# Fitting a nanobody to a sulfur carrier protein

A protein surface that mixes oily side chains with charged ones asks two things of a binder. It must cover the hydrocarbon closely enough to exclude water, and it must offer new partners to any polar groups that lose their water along the way. The site considered here, on the molybdopterin synthase sulfur carrier subunit of Pyrenophora tritici-repentis, poses that problem across a stretch of strands and loops.

Target sequence: MAPGKAPAGHFSILYFAAASTFTGKTSEHLPAPVRARHVFTMLEERYPGIGDKVLSSCAVTVNLEYVDIGEEDAEQQIEEGDEVAIIPPVSSG

Starting nanobody (VHH): QLQLVESGGGLVQAGGSMRLSCAASRNTLNDIVGWHRQAPGKQRELVAKILITITRYADSVKGRFTISRDNTKNTVYLQMNSLKVEDTAVYYCAAFDFRIKKEYWGQGTQVTVSS

Computed backbone of the complex, before any changes:
Amino acid sequence: MAPGKAPAGHFSILYFAAASTFTGKTSEHLPAPVRARHVFTMLEERYPGIGDKVLSSCAVTVNLEYVDIGEEDAEQQIEEGDEVAIIPPVSSG
Amino acid sequence: QLQLVESGGGLVQAGGSMRLSCAASRNTLNDIVGWHRQAPGKQRELVAKILITITRYADSVKGRFTISRDNTKNTVYLQMNSLKVEDTAVYYCAAFDFRIKKEYWGQGTQVTVSS
């Protein structure tokens, strides 16, 4: 079940598949604002090892728009009330 | 290559309900699939979109429209309740394939809401 509305000054983050397994959560609220590239830093601080084990291959969305964390979109600011999703891609067989 | 085919449009009285279907030629679970609409003389606007279990809606349709999916049929639905004349538009299904960064569109289906 997804969490309710984020508290003031926070955004919502949703974890799918391996991201949910690694964090032990389906979702949580994190402090906003933050630049998209800094989200991975926040996650590594909270969940040591998540970068190499999960995030290196994940798709990320902000309000259901894909964001390329390593590219120009990484400068996008995530605001209070935004919804971020961490989606490990399905391996092609 | 992804083909999208909309169906379910037509004429409906204000206050009525209608369900649109968007049948895809492959599984789109990990694609962003959305409904857009374009009324005469207006720009195309997003109505609703879905990725996995995450949904988002335009403010003008919140509480009245529901996007959903049936993965066994590769189909995404738009349930439209409490329809208003201003919902009259051509409704388009679109999908964005993240892996190749390509957007696909259906042909559109007309929804006409009469007063």
């Amino acid at each position: 079940m997804a969490p309710g509305k984020a508290p003031a000054g926070h955004f919502s983050i949703l974890y799918f598949a391996a991201a949910s397994t690694f964090t032990g959560k389906t979702s949580e609220h994190l402090p906003a604002p933050v630049r998209a590239r800094h989200v991975f830093t926040m996650l590594e601080e909270r969940y040591p090892g998540i970068g190499d084990k999960v995030l290196s291959s994940c798709a990320v969305t902000v309000n259901l728009e894909y964001v390329d964390i390593g590219e120009e979109d990484a400068e996008q600011q995530i605001e209070e009330g935004d919804e971020v999703a961490i989606i490990p891609p399905v391996s092609s067989g | 290559q992804l083909q999208l085919v909309e169906s379910g449009g037509g004429l409906v009285q204000a206050g009525g309900s209608m369900r649109l279907s968007c049948a895809a030629s492959r599984n789109t679970l990990n694609d962003i699939v959305g409904w857009h609409r374009q009324a005469p003389g207006k720009q195309r606007e997003l109505v609703a979109k879905i990725l996995i279990t995450i949904t988002r809606y335009a403010d003008s349709v919140k509480g009245r429209f529901t996007i959903s999916r049936d993965n066994t049929k590769n189909t995404v639905y738009l349930q439209m309740n409490s329809l208003k004349v201003e919902d009259t538009a051509v409704y388009y299904c679109a999908a964005f394939d993240f892996r190749i960064k390509k957007e696909y569109w259906g042909q559109g289906t007309q929804v006409t809401v009469s007063s």

Residues are numbered sequentially along each chain, without an antibody numbering scheme. Every structure, and every verdict on whether binding rises, falls or holds, is computed rather than measured. Each mutant is made from the best design so far, the incumbent, and compared with it. All mutations are in the nanobody.

1. Asparagine 30 to tyrosine, with arginine 56 to aspartate, leaves predicted binding about the same. In CDR1, Tyr30 keeps the backbone hydrogen bond to the target's Tyr66 and adds packing against its Ile87 and Val90. In CDR2, the short Asp56 gives up arginine's hydrogen bond to target Asn63 and only grazes Leu64. A gain and a loss may be cancelling. The starting design remains the incumbent.

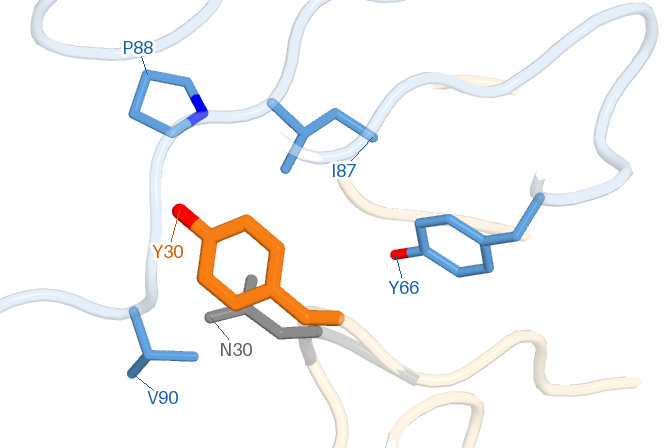
Asparagine 30 to tyrosine, with the old side chain in gray, the new one in orange, and target Tyr66, Ile87, Pro88 and Val90 in blue. The close-ups each come from a single predicted structure, whose polar contacts are dashed; the text counts only contacts that most of the models share.

2. With threonine 53 to aspartate and phenylalanine 98 to leucine, the nanobody is predicted to bind far better, and both mutations are carried forward. Thr53 hardly reaches the target's Phe16, whereas Asp53 hydrogen bonds to the backbone of its Met1. In CDR3, Leu98 keeps the ring's contacts with target Ala59 and Tyr66 and adds Thr61 and Ile87. A compact, branched side chain may settle into this patch more easily than a flat ring, though neither mutation is tested alone.

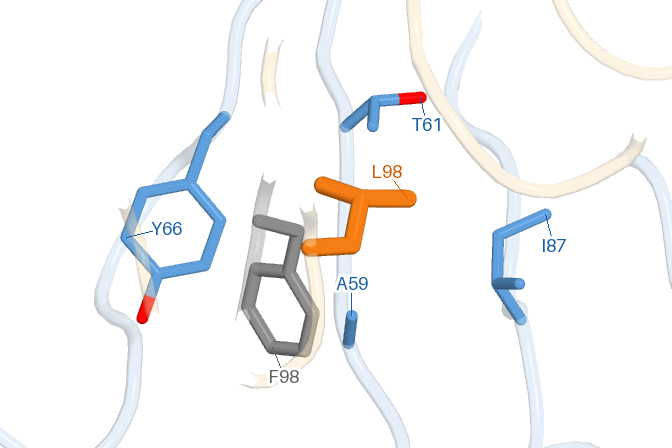
Phenylalanine 98 to leucine, beside target Ala59, Thr61, Tyr66 and Ile87.

3. Changing aspartate 53 to methionine makes little difference to the calculation, so aspartate stays. Met53 lies against the target's Met1 and Phe16 and bonds to Met1 backbone to backbone. Since an acid and an oily chain do about equally well, the charge here is probably not what drives the previous gain.

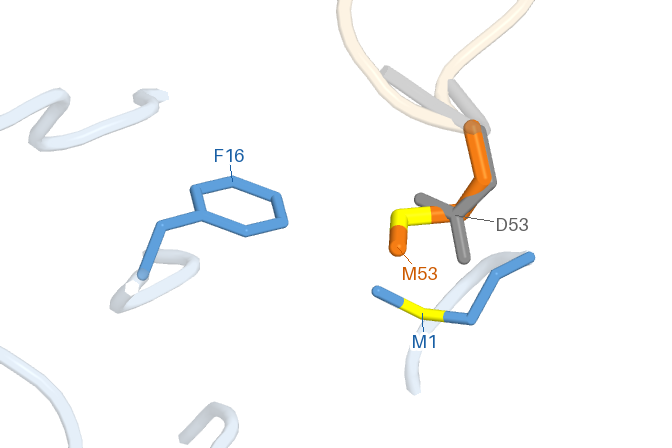
Aspartate 53 to methionine, with target Met1 and Phe16.

4. Isoleucine 54 to arginine is expected to help, and this mutant becomes the incumbent. Ile54 rests on the target's Leu14, Phe16 and Leu64. Arginine lets go of Phe16, keeps both leucines and forms a salt bridge with target Glu83. Its hydrocarbon stem and charged tip plausibly suit a spot where an oily patch meets an acid.

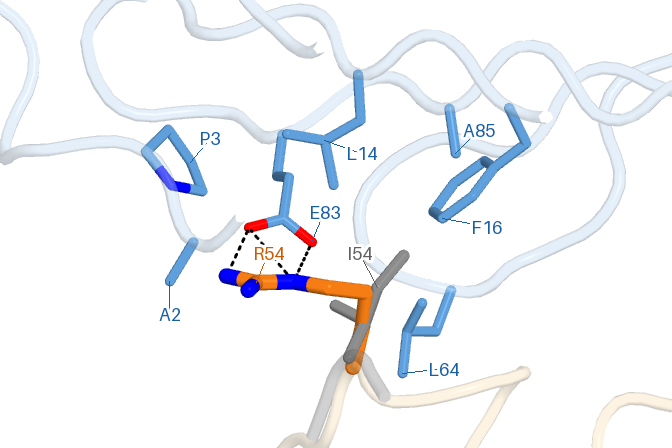
Isoleucine 54 to arginine, among target Leu14, Phe16, Leu64 and Glu83.

5. Leucine 29 to glutamate, arginine 54 to leucine and lysine 101 to arginine together are predicted to bind about as well as the incumbent, which stays. Neither residue at position 29 holds a steady contact. Leu54 trades the salt bridge for packing against target Met1 and Phe16. Arg101 keeps lysine's salt bridge to target Asp68 and still leans on Tyr66, though without the hydrogen bond.

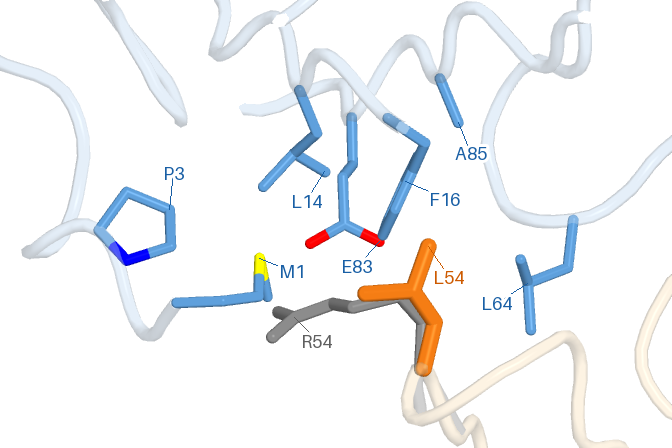
Arginine 54 to leucine, near target Met1, Leu14, Phe16, Leu64 and Glu83.

6. Leucine 51 to phenylalanine is disfavored by the calculation and is dropped. In CDR2, Leu51 fits among the target's Thr61, Leu64 and Ile87. The ring keeps Ile87 and reaches target Phe16 but leaves the others, and the binder's Arg56 loses its hydrogen bond to target Asn63. The added bulk may be nudging nearby contacts out of place.

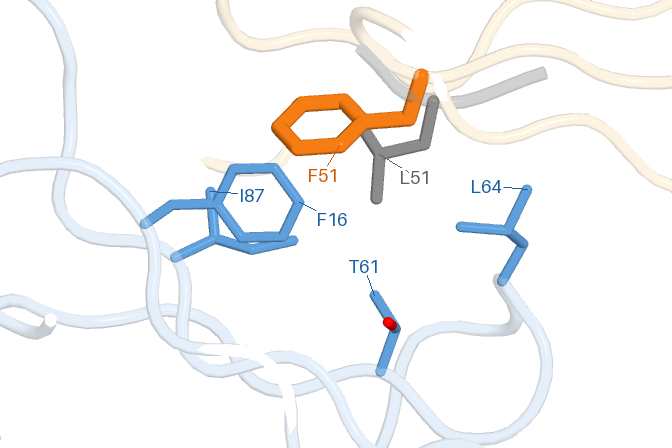
Leucine 51 to phenylalanine, with target Phe16, Thr61, Leu64 and Ile87.

7. Pairing leucine 51 to phenylalanine with lysine 101 to arginine gives a mutant predicted to bind worse, so the incumbent stands. Phe51 touches target Leu64 this time but still misses Thr61, and its neighbor Ile52 comes away from target Phe16. Arg101 reproduces lysine's contacts, which points to the ring as the likelier cause.

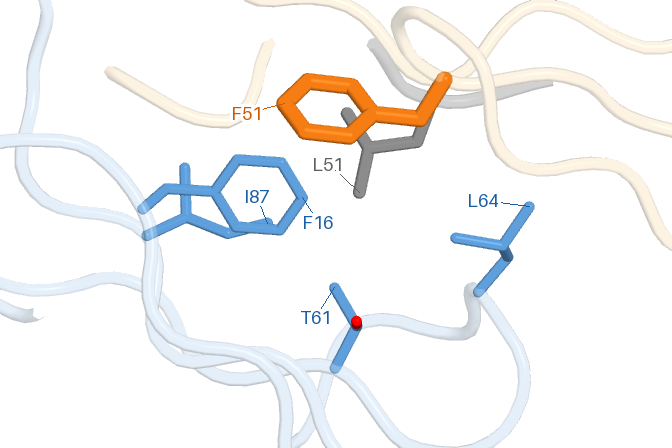
Target Phe16, Thr61, Leu64 and Ile87 around the mutation of leucine 51 to phenylalanine.

8. Asparagine 30 to isoleucine plus isoleucine 32 to valine comes out about even in the calculation, and neither is kept. Ile30 adds target Ile87 to an existing contact with Val90, while Val32 touches target Leu64 in place of Glu65. This part of CDR1 seems to accept modest reshaping without profiting from it.

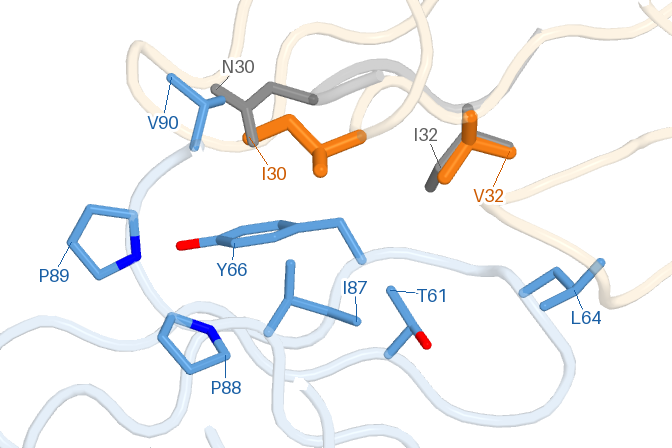
Asparagine 30 to isoleucine and isoleucine 32 to valine, near target Leu64, Tyr66, Ile87 and Val90.

9. On its own, lysine 101 to arginine is expected neither to help nor to hurt, and lysine stays. Both side chains lie against the target's Tyr66, hydrogen bond to it and pair with its Asp68. Either long, positively charged residue appears able to do this job.

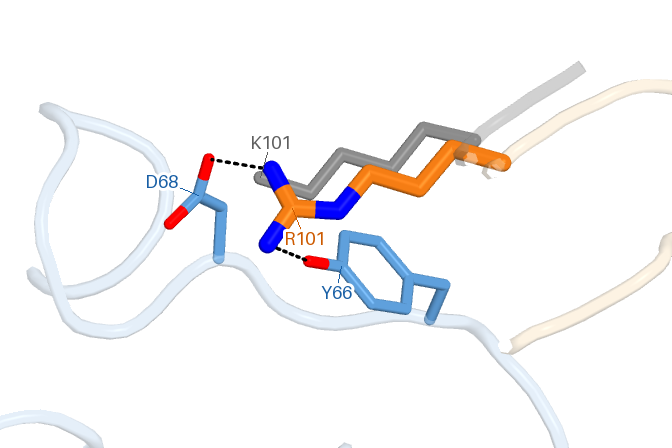
Lysine 101 to arginine, beside target Tyr66 and Asp68.

10. The mutant with isoleucine 32 to tyrosine is predicted to bind far worse and is set aside. Ile32 sits against target Glu65, but with tyrosine the calculation finds no reliable arrangement of the two proteins. The large ring may lack room, although there are no trustworthy new contacts to confirm that.

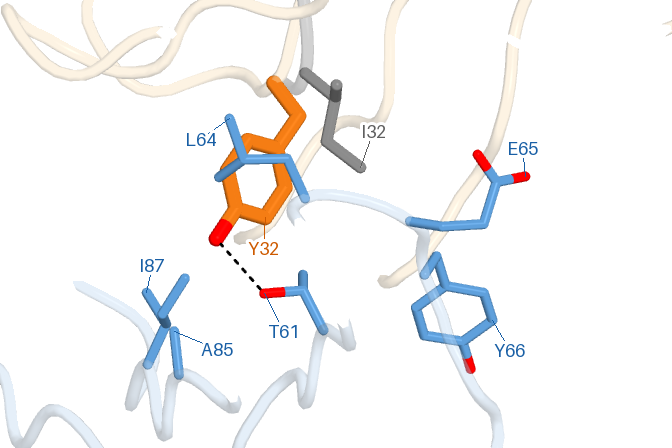
Isoleucine 32 to tyrosine, with target Thr61, Leu64, Glu65 and Tyr66.

11. Asparagine 30 to isoleucine, arginine 54 to leucine and lysine 101 to arginine leave the prediction essentially level, with no change of incumbent. Position 30 shifts from the target's Val90 to its Ile87 and Pro89. Leu54 covers target Leu14, Phe16 and Leu64, and Arg101 holds on to target Asp68. Extra oily contact may be offsetting the polar links that disappear, including the salt bridge to target Glu83.

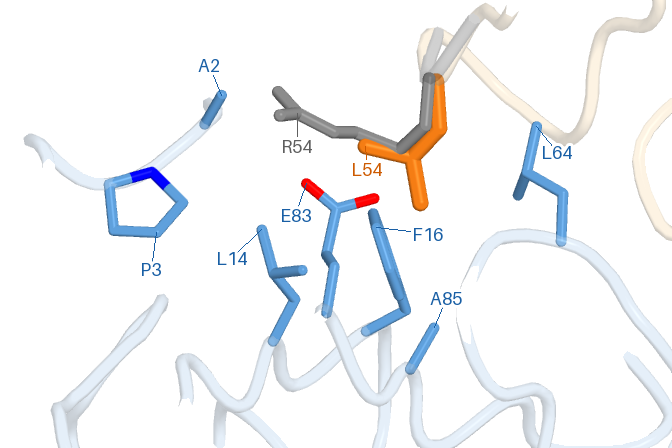
Arginine 54 to leucine, among target Leu14, Phe16, Leu64 and Glu83.

12. Arginine 54 to leucine alone also preserves predicted binding, and arginine is retained. Leucine again gains target Phe16 and forfeits Glu83. This refines the reading of mutant 4, since the salt bridge is evidently replaceable. Unlike isoleucine, arginine and leucine are both unbranched next to the backbone, so shape may matter here as much as charge.

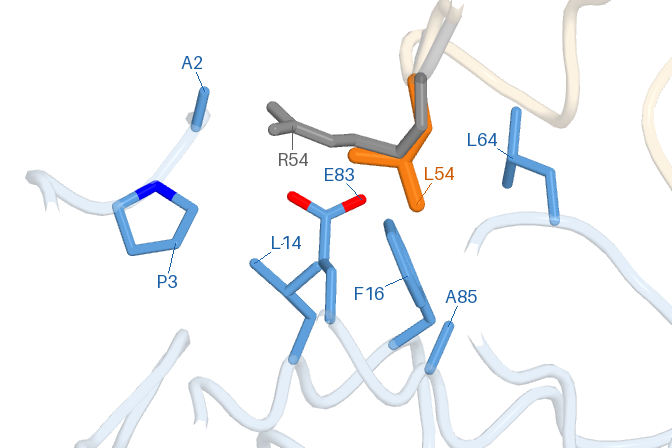
Target Leu14, Phe16, Leu64 and Glu83 around the mutation of arginine 54 to leucine.

13. Lysine 49 to threonine is expected to hurt, and the incumbent keeps its lysine. From CDR2, Lys49 hydrogen bonds to the backbone of the target's Asn63 and Leu64 and forms a salt bridge with its Glu65. Threonine retains only the packing against Leu64. It is uncharged and probably too short to satisfy the oxygens of this loop.

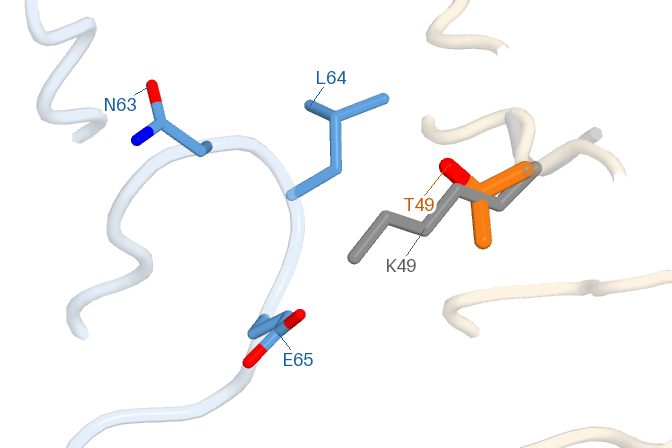
Lysine 49 to threonine, facing target Asn63, Leu64 and Glu65.

14. The combination of isoleucine 32 to glycine, leucine 51 to phenylalanine and aspartate 53 to methionine is strongly disfavored by the calculation and goes no further. No dependable bound structure emerges, so contacts cannot explain the result. Glycine is a reasonable suspect because it removes a side chain and loosens the backbone, but Phe51 carries its own penalty and the effects cannot be separated.

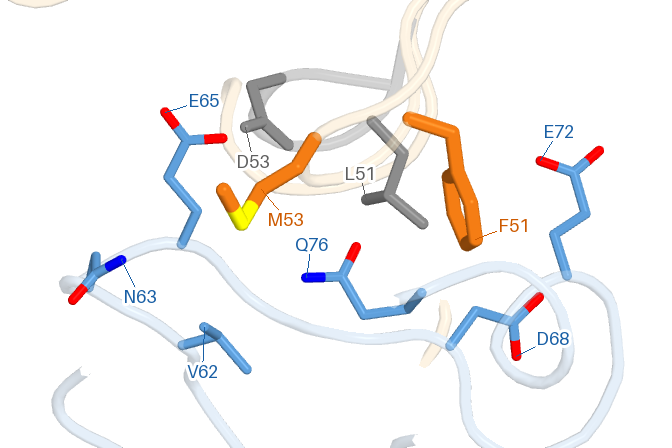
Leucine 51 to phenylalanine and aspartate 53 to methionine, with the old binder laid onto the new pose, near target Val62, Asn63, Glu65 and Asp68.

15. With leucine 51 to isoleucine, the nanobody is predicted to bind worse, so leucine stays. The isomer still meets target Leu64 and Ile87 but, like phenylalanine, misses Thr61. The binder's Lys49 also loses its bond to the backbone of target Asn63. Because size is unchanged, the position seems sensitive to where the side chain branches.

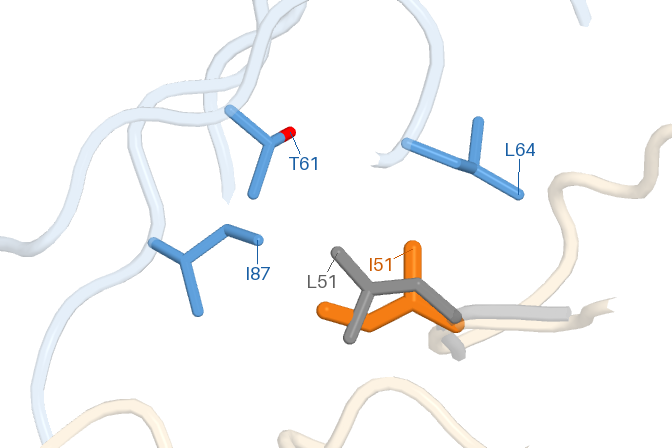
Leucine 51 to isoleucine, with target Thr61, Leu64 and Ile87.

16. Phenylalanine 96 to methionine is slightly disfavored by the calculation and is not adopted. Both residues rest against target Tyr66, so the contacts offer no clear explanation. A rigid aromatic ring may simply be a somewhat better partner for tyrosine than a flexible chain.

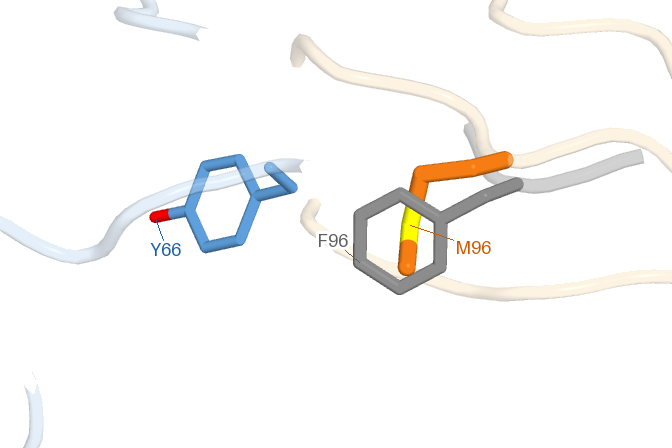
Phenylalanine 96 to methionine, beside target Tyr66.

17. Mutating arginine 56 to valine is expected to hurt, leaving the incumbent in place. Valine still touches the target's Asn63 and Leu64, but its side chain cannot hydrogen bond to Asn63. That bond also vanishes in mutants 5 and 12 at no evident cost, so arginine's reach or positive charge probably contributes too.

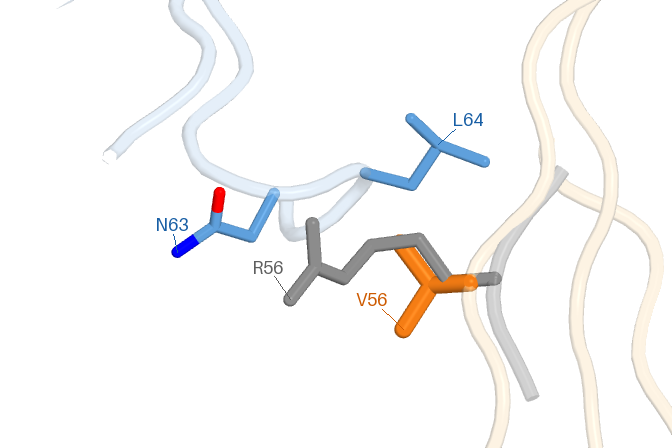
Arginine 56 to valine, next to target Asn63 and Leu64.

18. Leucine 51 to phenylalanine, arginine 99 to phenylalanine and lysine 101 to arginine give a mutant that is predicted to bind better, and all three are carried forward. Arg99 only brushes the target's Val90, whereas Phe99 spreads over its Ala59, Ile87, Pro88 and Pro89. Mutant 7 has the other two mutations and is disfavored, so the credit goes to Phe99. Proline rings and small aliphatic groups make good partners for an aromatic face, which likely explains the gain.

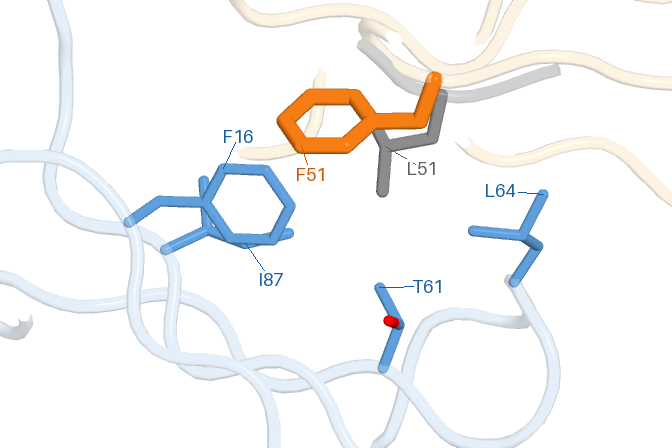
Leucine 51 to phenylalanine, among target Phe16, Thr61, Leu64 and Ile87.

Mutant 18 is the best design overall. It has a confidently modelled interface and is predicted to bind far better than the starting nanobody, from which it differs by Phe51, Asp53, Arg54, Leu98, Phe99 and Arg101.

Final sequence: QLQLVESGGGLVQAGGSMRLSCAASRNTLNDIVGWHRQAPGKQRELVAKIFIDRTRYADSVKGRFTISRDNTKNTVYLQMNSLKVEDTAVYYCAAFDLFIRKEYWGQGTQVTVSS

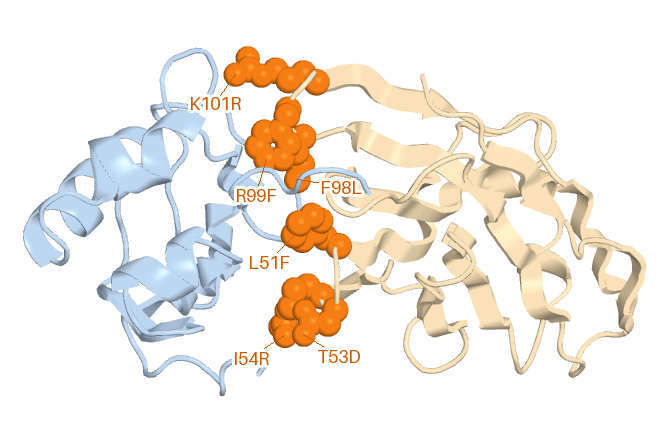
The final complex, with the target in pale blue, the binder in pale orange and the side chains that differ from the start as orange spheres.

Against this target, the predictions favor closely fitted hydrophobic residues flanked by long, positively charged ones. In CDR3, that means phenylalanine at 96 against target Tyr66, leucine at 98 over target Ala59 and Ile87, and phenylalanine at 99 against target Pro88 and Pro89. In CDR2, positions 51 and 52 cover the patch formed by target Phe16, Leu64 and Ile87. Leucine is favored at 51 in direct comparisons even though the final design carries phenylalanine, and Leu51 together with Phe99 remains untested.

Around that core, the calculation favors the binder's Lys49 and Arg56 facing the target loop from Asn63 to Glu65, lysine or arginine at 101 for target Asp68, and arginine or leucine at 54 over target Leu14. Binder positions 30 and 53 appear more forgiving. The changes it argues against are short side chains at 49 or 56, isoleucine at 51 or 54, and tyrosine, or possibly glycine, at 32, where a medium-sized aliphatic residue is the safer choice.